# Fitting a nanobody to a bacterial DUF1667 protein

How does a binder meet a surface that is both oily and polar? This site on a bacterial DUF1667 domain-containing protein is mostly loops, where valine, isoleucine and proline lie among charged side chains and exposed backbone. Covering the nonpolar groups can also strip water from their polar neighbors, which then need new partners.

The target sequence: MEDGNVIIKGEVCKRGKEYLKQEFLEPKRILTSTVVVEQSRSKRLPVRTRTGIPKREIFRAMDELSKVKVQPPIKIGDVIIPNFLGTGVDLLASDDIRD

The starting nanobody: QVQLVESGGGPVEAGGSLRLSCAASGRTSSIGAMAWFRQAPGKEREFLSVLVWRTNVASIADSVKGRFTMSRDPAKITVYLQMNGLKPEDTAVYYCAATSNRGASGYQAPSDYDDWGQGTQVTVSS

Modelled complex:
């Protein structure tokens, strides 16, 4: 690794260090899961968070999602739960359910 | 295109409760979400809560979580804000808002909403 690329190497090292610090302090992951659909031929709706949520929230998220029930019609991109778990991140439908 | 009429405001003693109502009319089939905001004198409008219409799931702002709850009556196309444990700092004009956007990022900004009520005054005396 490099001197003109020292900026690249330095930038990679700096960005790498910042990334590792952020991951260590508050790692985030996009959550994908499903929720129950009532009164529909489809039994489950795929959902995902709009952006990453703190990894430490994942078990709590799965527990809360087990209690969620939705009804058709639903379109991909619909907000299912705004500000999911108080994270500031919305939970969205990942697929359509028309009936 | 949705008309919104708030009611239920007024004077209340500290520690008391009020339930605000907001009835929607017009093109109500287009409602994606409805929300409550408030504005105290000299301050910006503050987000309080949003209810996603099709899922009936509400989110409440941290500043009032535990004291305020949001609900609806779908037959009347009406949302409610139940306010308990009221404090003098809750004194403000309370606004109902609606948007047709089913997937708006940040339902918490006033700019996310297409339609607004005229507001109802809540005054909490000490």
């Amino acid at each position: 690794m490099e001197d003109g690329n020292v900026i690249i190497k330095g930038e990679v090292c700096k960005r790498g260090k910042e990334y590792l610090k952020q991951e260590f302090l508050e790692p985030k992951r996009i959550l994908t899961s499903t929720v129950v659909v009532e009164q529909s031929r489809s039994k489950r709706l795929p959902v995902r968070t709009r952006t990453g949520i703190p990894k430490r929230e994942i078990f709590r998220a799965m527990d809360e999602l087990s209690k969620v029930k939705v009804q058709p019609p639903i379109k991909i991109g619909d907000v299912i739960i705004p500000n999911f778990l108080g994270t500031g991140v919305d939970l969205l439908a990942s697929d359509d359910i028309r009936d | 295109q949705v008309q919104l009429v708030e009611s239920g405001g007024g004077p209340v003693e500290a520690g008391g409760s009020l339930r605000l109502s907001c009835a929607a009319s017009g093109r109500t089939s287009s409602i994606g979400a409805m929300a409550w905001f408030r504005q105290a004198p000299g301050k910006e409008r503050e987000f309080l809560s949003v209810l996603v219409w099709r899922t009936n799931v509400a989110s409440i702002a941290d500043s009032v979580k535990g004291r305020f709850t949001m609900s609806r009556d779908p037959a009347k196309i009406t949302v409610y804000l139940q306010m308990n444990g009221l404090k003098p700092e809750d004194t403000a004009v309370y606004y109902c808002a609606a948007t047709s956007n089913r997937g708006a990022s940040g339902y918490q900004a006033p700019s996310d909403y297409d339609d607004w009520g005229q507001g109802t005054q809540v005054t909490v005396s000490s």

All structures and binding effects here are model predictions, and experiments might show something different. Numbering runs sequentially along each chain, without an antibody scheme. Each replacement is made in the template, the best nanobody so far.

## CDR3 and the target's Arg50, Val79 and Asp90

The binder's Ser105 only grazes the target's Arg50 and Asp90. What follows from changing Ser105 to Arg? The variant scores far below the template. It has no reliable modelled placement, so repulsion from the target's Arg50 or simple crowding can only be suggested.

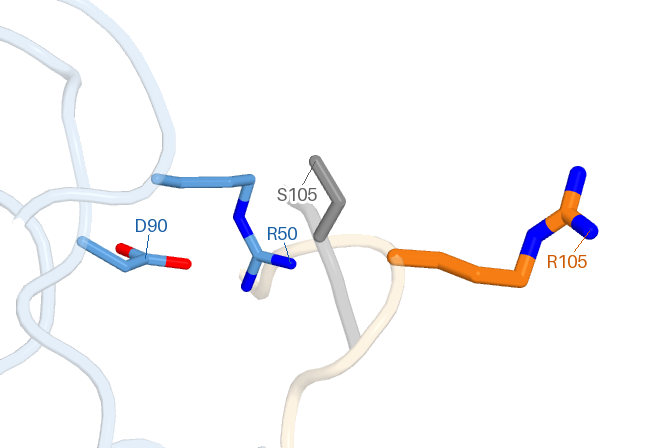
Ser105 to Arg beside the target's Arg50 and Asp90, with the old side chain gray, the new one orange and target residues blue. In every panel, a dashed line is a polar contact in that particular model; only those that persist from model to model count as bonds in the text.

The binder's Tyr107 rests against the target's Val79. How does Tyr107 to Ile, a ring exchanged for a branched chain, fare? Predicted binding is greatly reduced. The bound arrangement becomes uncertain, suggesting that nonpolar character alone is insufficient here.

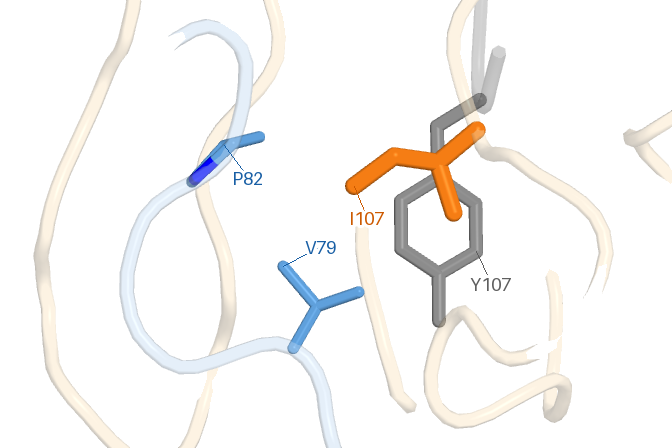
Tyr107 to Ile, with the target's Val79 and Pro82.

What about Ala104 to Pro, where the binder's alanine brushes the target's Arg50, Val79 and Asp90? This variant underperforms badly in silico and cannot be placed with confidence. Proline adds bulk, restricts the backbone and removes its NH, any of which might upset the loop.

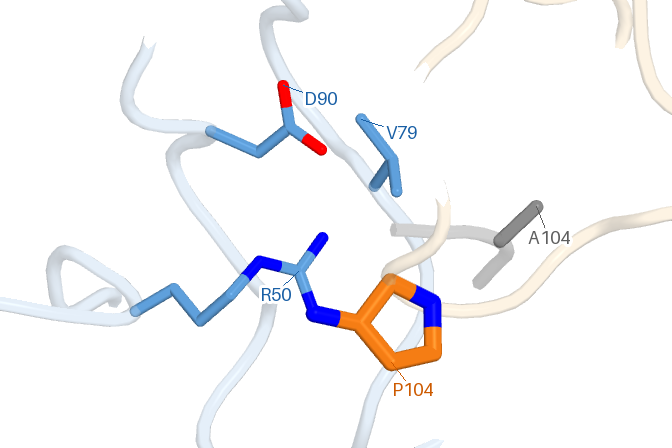
Ala104 to Pro, with the target's Arg50, Val79 and Asp90.

At that same light contact, what does Ala104 to Leu do, given that leucine keeps the backbone NH? Predicted affinity is far lower than the template's, again without a trustworthy binding geometry. Together, the two trials suggest there is room only for a small residue.

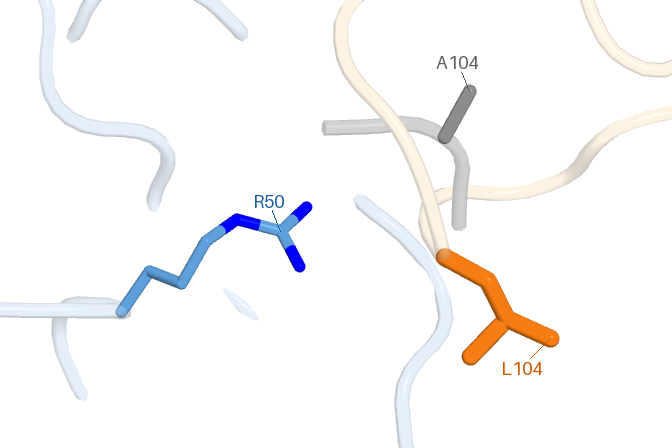
Ala104 to Leu laid onto the template's pose, with the target's Arg50.

## CDR2 and the target's Pro82 and Asn83

The binder's Ser59 lies against the target's Pro82 and hydrogen-bonds to its Asn83. How does the complex respond to Ser59 to Lys? Predicted binding is essentially unchanged. Lysine keeps the proline contact but loses the hydrogen bond. Elsewhere, the binder's Tyr107 takes over from its Val50 against that proline, and its Val52 leaves the target's Val79. These shifts do not clearly explain the even result.

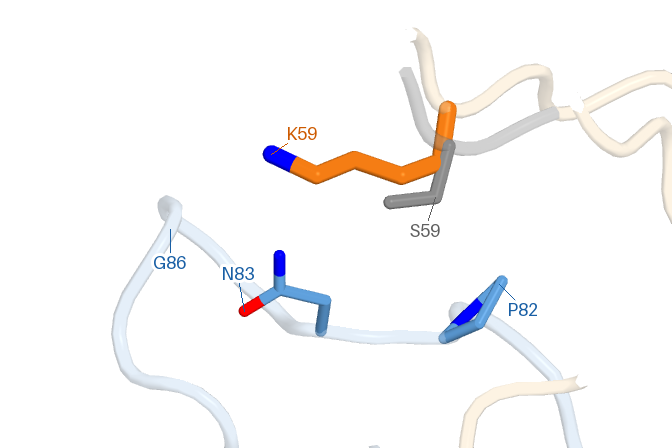
Ser59 to Lys, with the target's Pro82, Asn83 and Gly86.

And the opposite charge, Ser59 to Asp, facing the same two target residues? It scores above the template and takes its place. Aspartate keeps both of serine's interactions and also nestles against the target's Asn83. Its short carboxylate probably suits the hydrogen-bond donors of that asparagine.

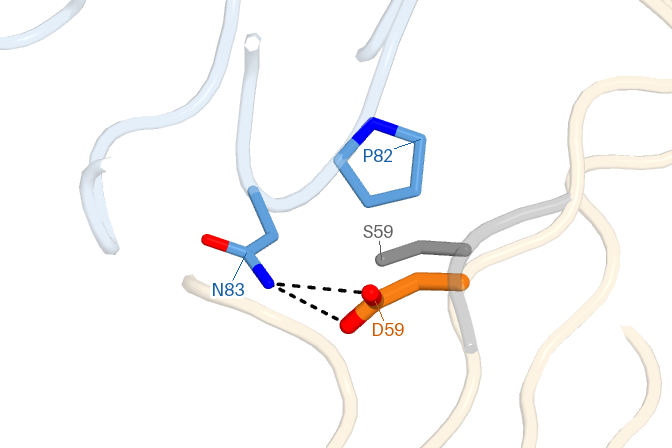
Ser59 to Asp, with the target's Pro82 and Asn83.

## The target loop from Val79 to Asn83

With Asp59 in the template, what comes of Tyr107 to Gly, which removes the side chain lying on the target's Val79? The replacement is predicted to destabilize the complex severely. No dependable pose emerges, plausibly because the ring's contact is gone and the loop is looser.

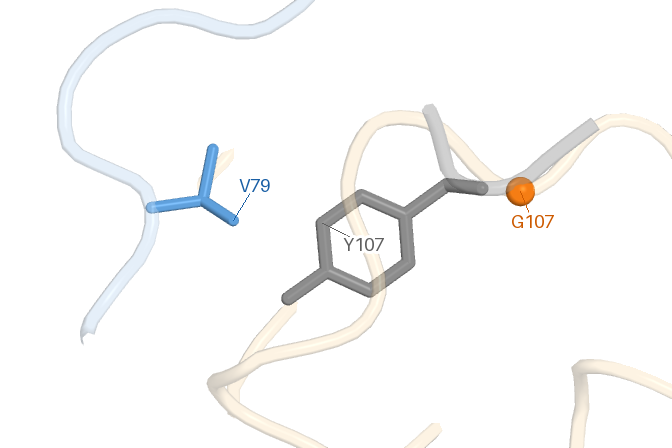
Tyr107 to Gly, with the target's Val79.

Where does Tyr107 to Val land, offering the target's Val79 a compact hydrocarbon in place of the ring? It scores far below the template, and its docking is uncertain. As with isoleucine, a branched chain seems unable to reproduce tyrosine's reach and flat face.

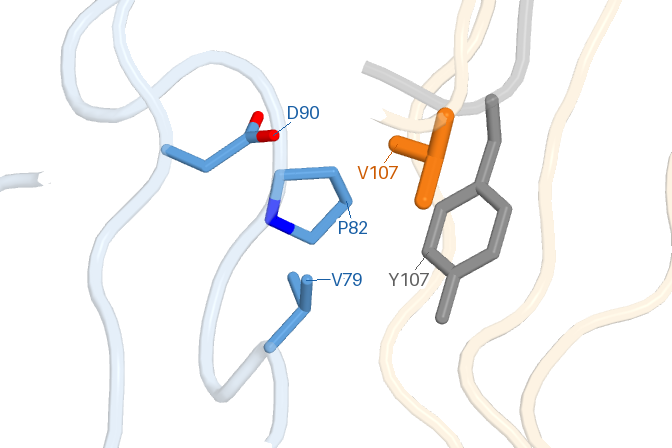
Tyr107 to Val, with the target's Val79, Pro82 and Asp90.

The binder's Asp59 touches the target's Pro82 and Asn83, hydrogen-bonding to the latter. What does Asp59 to Thr bring? Predicted affinity is lower. Threonine contacts the proline and bonds to its backbone but lets go of the asparagine, while the binder's Ala104 loses a backbone bond to the target's Arg50. These losses apparently outweigh added packing by the binder's Thr55 and Tyr107.

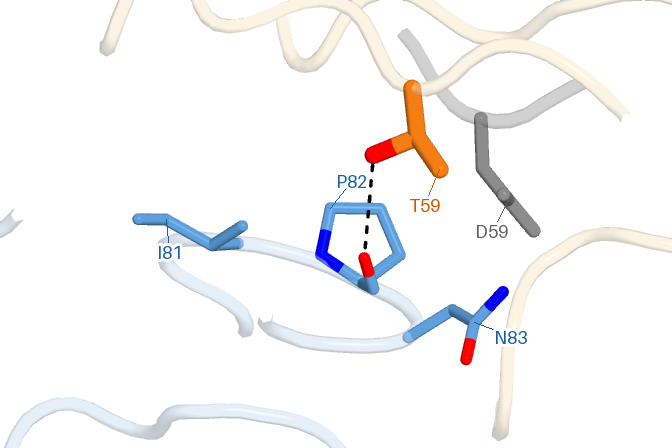
Asp59 to Thr, with the target's Ile81, Pro82 and Asn83.

## CDR2, CDR1 and the target stretch from Val70 to Val79

The binder's Arg54 leans on the target's Pro73 and hydrogen-bonds to its backbone. What is the effect of Arg54 to Ile? The variant outperforms the template in silico and is carried forward. Isoleucine gives up both interactions and sits against the target's Asp78. A compact nonpolar group may be easier to bury here than a long charged one, though the contacts alone do not explain the gain.

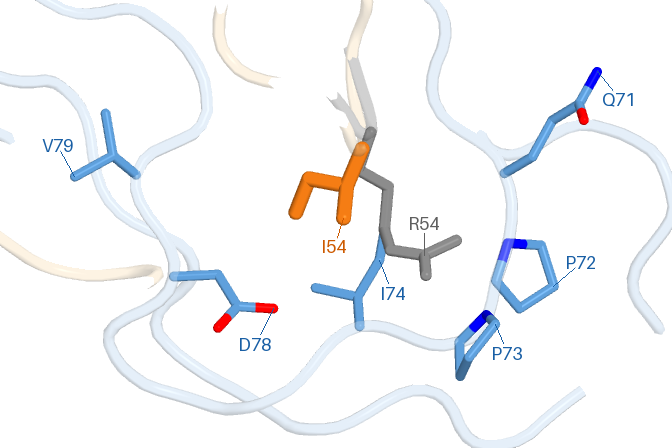
Arg54 to Ile, with the target's Gln71, Pro73, Ile74 and Asp78.

In CDR1, Gly32 makes no lasting contact with the target. What happens on changing Gly32 to His? Predicted binding is improved, and His32 joins the template. Histidine hydrogen-bonds to the backbone of the target's Val79. Meanwhile, the binder's Ile54 moves from the target's Asp78 to its Val70 and pairs backbones with its Gln71, and the binder's Thr55 reaches the target's Val68. Although the binder's Val52 and Asp59 lose some packing, the new bond and the reseated CDR2 probably more than compensate.

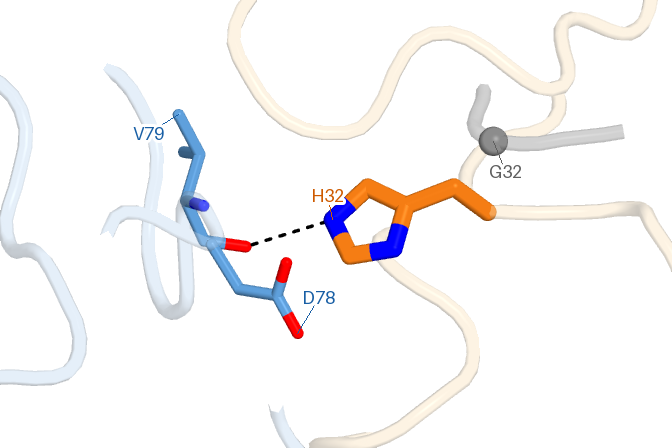
Gly32 to His, with the target's Asp78 and Val79.

## Across the site, from the target's Val70 to Asp90

The binder's Tyr107 still covers the target's Val79. How does a larger aromatic, Tyr107 to Trp, compare? Predicted affinity is much lower. Tryptophan touches the target's Val79 and Pro82 and hydrogen-bonds to its Asp90, but the binder's Gly106 loses its backbone bond to that aspartate. The bigger ring may push CDR3 out of position, a reminder that added contacts need not mean a better fit.

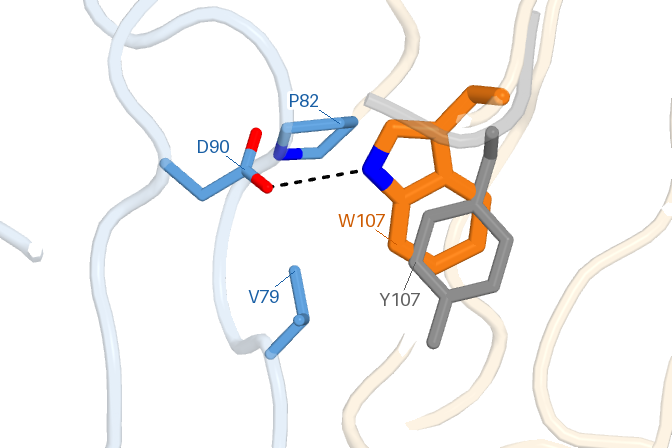
Tyr107 to Trp, with the target's Val79, Pro82 and Asp90.

What of Ile54 to Asn, where the binder's isoleucine meets the target's Val70 and pairs backbones with its Gln71? This variant underperforms in silico. Asparagine keeps the pairing and adds hydrogen bonds to the target backbone at Gln71 and Pro73, but the valine contact disappears, and the binder's Thr55 leaves the target's Val68. The new bonds probably do not repay the lost packing and the cost of shedding water.

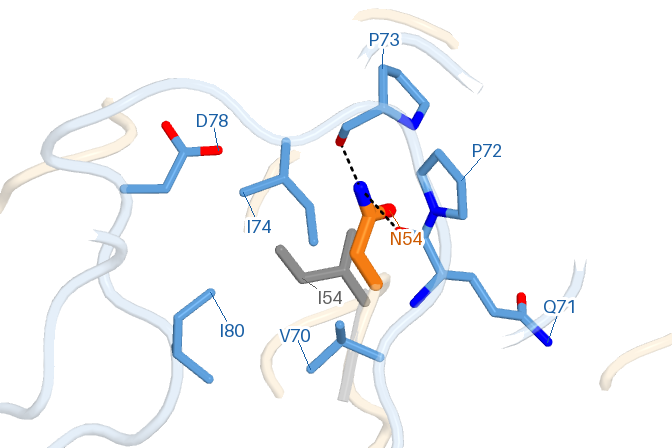
Ile54 to Asn, with the target's Val70, Gln71, Pro73 and Ile80.

The binder's Gly103 skims the target's Arg50, Gly77 and Val79. Does an added methyl group, Gly103 to Ala, matter? The variant scores about level with the template, which keeps glycine. The same faint contacts remain, so the methyl seems to fit without contributing.

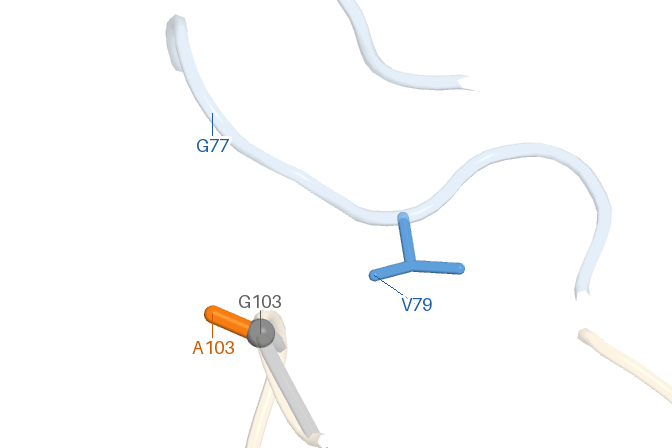
Gly103 to Ala, with the target's Gly77 and Val79.

The binder's Asp59 now engages just the target's Asn83, by packing and hydrogen bonding. How does Asp59 to Pro turn out? It is predicted to destabilize the complex. Proline settles against the target's Ile81 and Pro82 instead. The binder's Ile54 slides from the target's Val70 to its Ile74, and the binder's Arg102 loses a bond to the target's Pro73. As with threonine, leaving the asparagine may be part of the cost, along with these wider shifts.

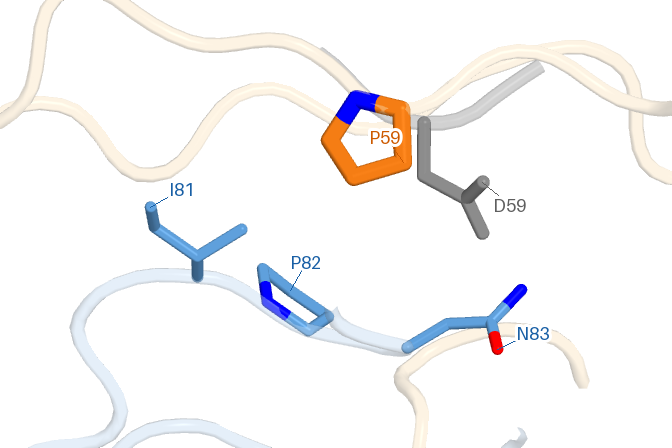
Asp59 to Pro, with the target's Ile81, Pro82 and Asn83.

The binder's Gly106 hydrogen-bonds through its backbone to the target's Asp90. What does Gly106 to Asn do? Predicted binding is about unchanged, and the template stays. Asparagine preserves that bond and adds a side-chain bond to the same aspartate, a gain perhaps cancelled by lost hydration and mobility.

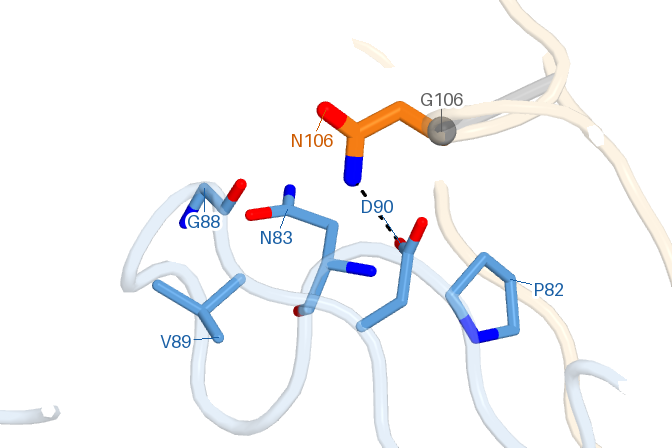
Gly106 to Asn, with the target's Pro82, Asn83 and Asp90.

## The whole interface

The best design combines Ser59 to Asp, Arg54 to Ile and Gly32 to His. It scores far above the starting nanobody, and its interface is predicted with confidence.

Its sequence: QVQLVESGGGPVEAGGSLRLSCAASGRTSSIHAMAWFRQAPGKEREFLSVLVWITNVADIADSVKGRFTMSRDPAKITVYLQMNGLKPEDTAVYYCAATSNRGASGYQAPSDYDDWGQGTQVTVSS

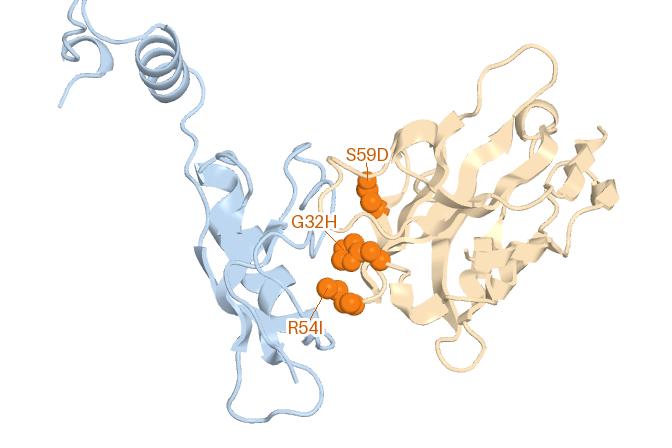
The final complex, with the target pale blue, the binder pale orange and the side chains that differ from the start as orange spheres.

So what does this target want? In the binder, the predictions favor histidine at 32 to reach the backbone of the target's Val79, nonpolar isoleucine at 54 against its Val70, and aspartate at 59 to engage its Asn83. Position 107 favors tyrosine over every alternative tried, smaller or larger.

Several binder residues that were never varied also carry the modelled interface. Val52, Thr55 and Val57 cover nonpolar target side chains, while Arg102 forms a salt bridge with the target's Asp78 and pairs backbones with its Val79.

The predictions also favor leaving the small CDR3 residues alone, including Ala104 and Gly106, whose backbones bond to the target's Arg50 and Asp90, respectively. Alanine at binder position 103 and asparagine at 106 are tolerated without benefit. Proline or leucine at 104 and arginine at 105 are strongly disfavored, and threonine or proline at 59 and asparagine at 54 also lower predicted affinity. An extra hydrogen bond is worth judging by what it displaces.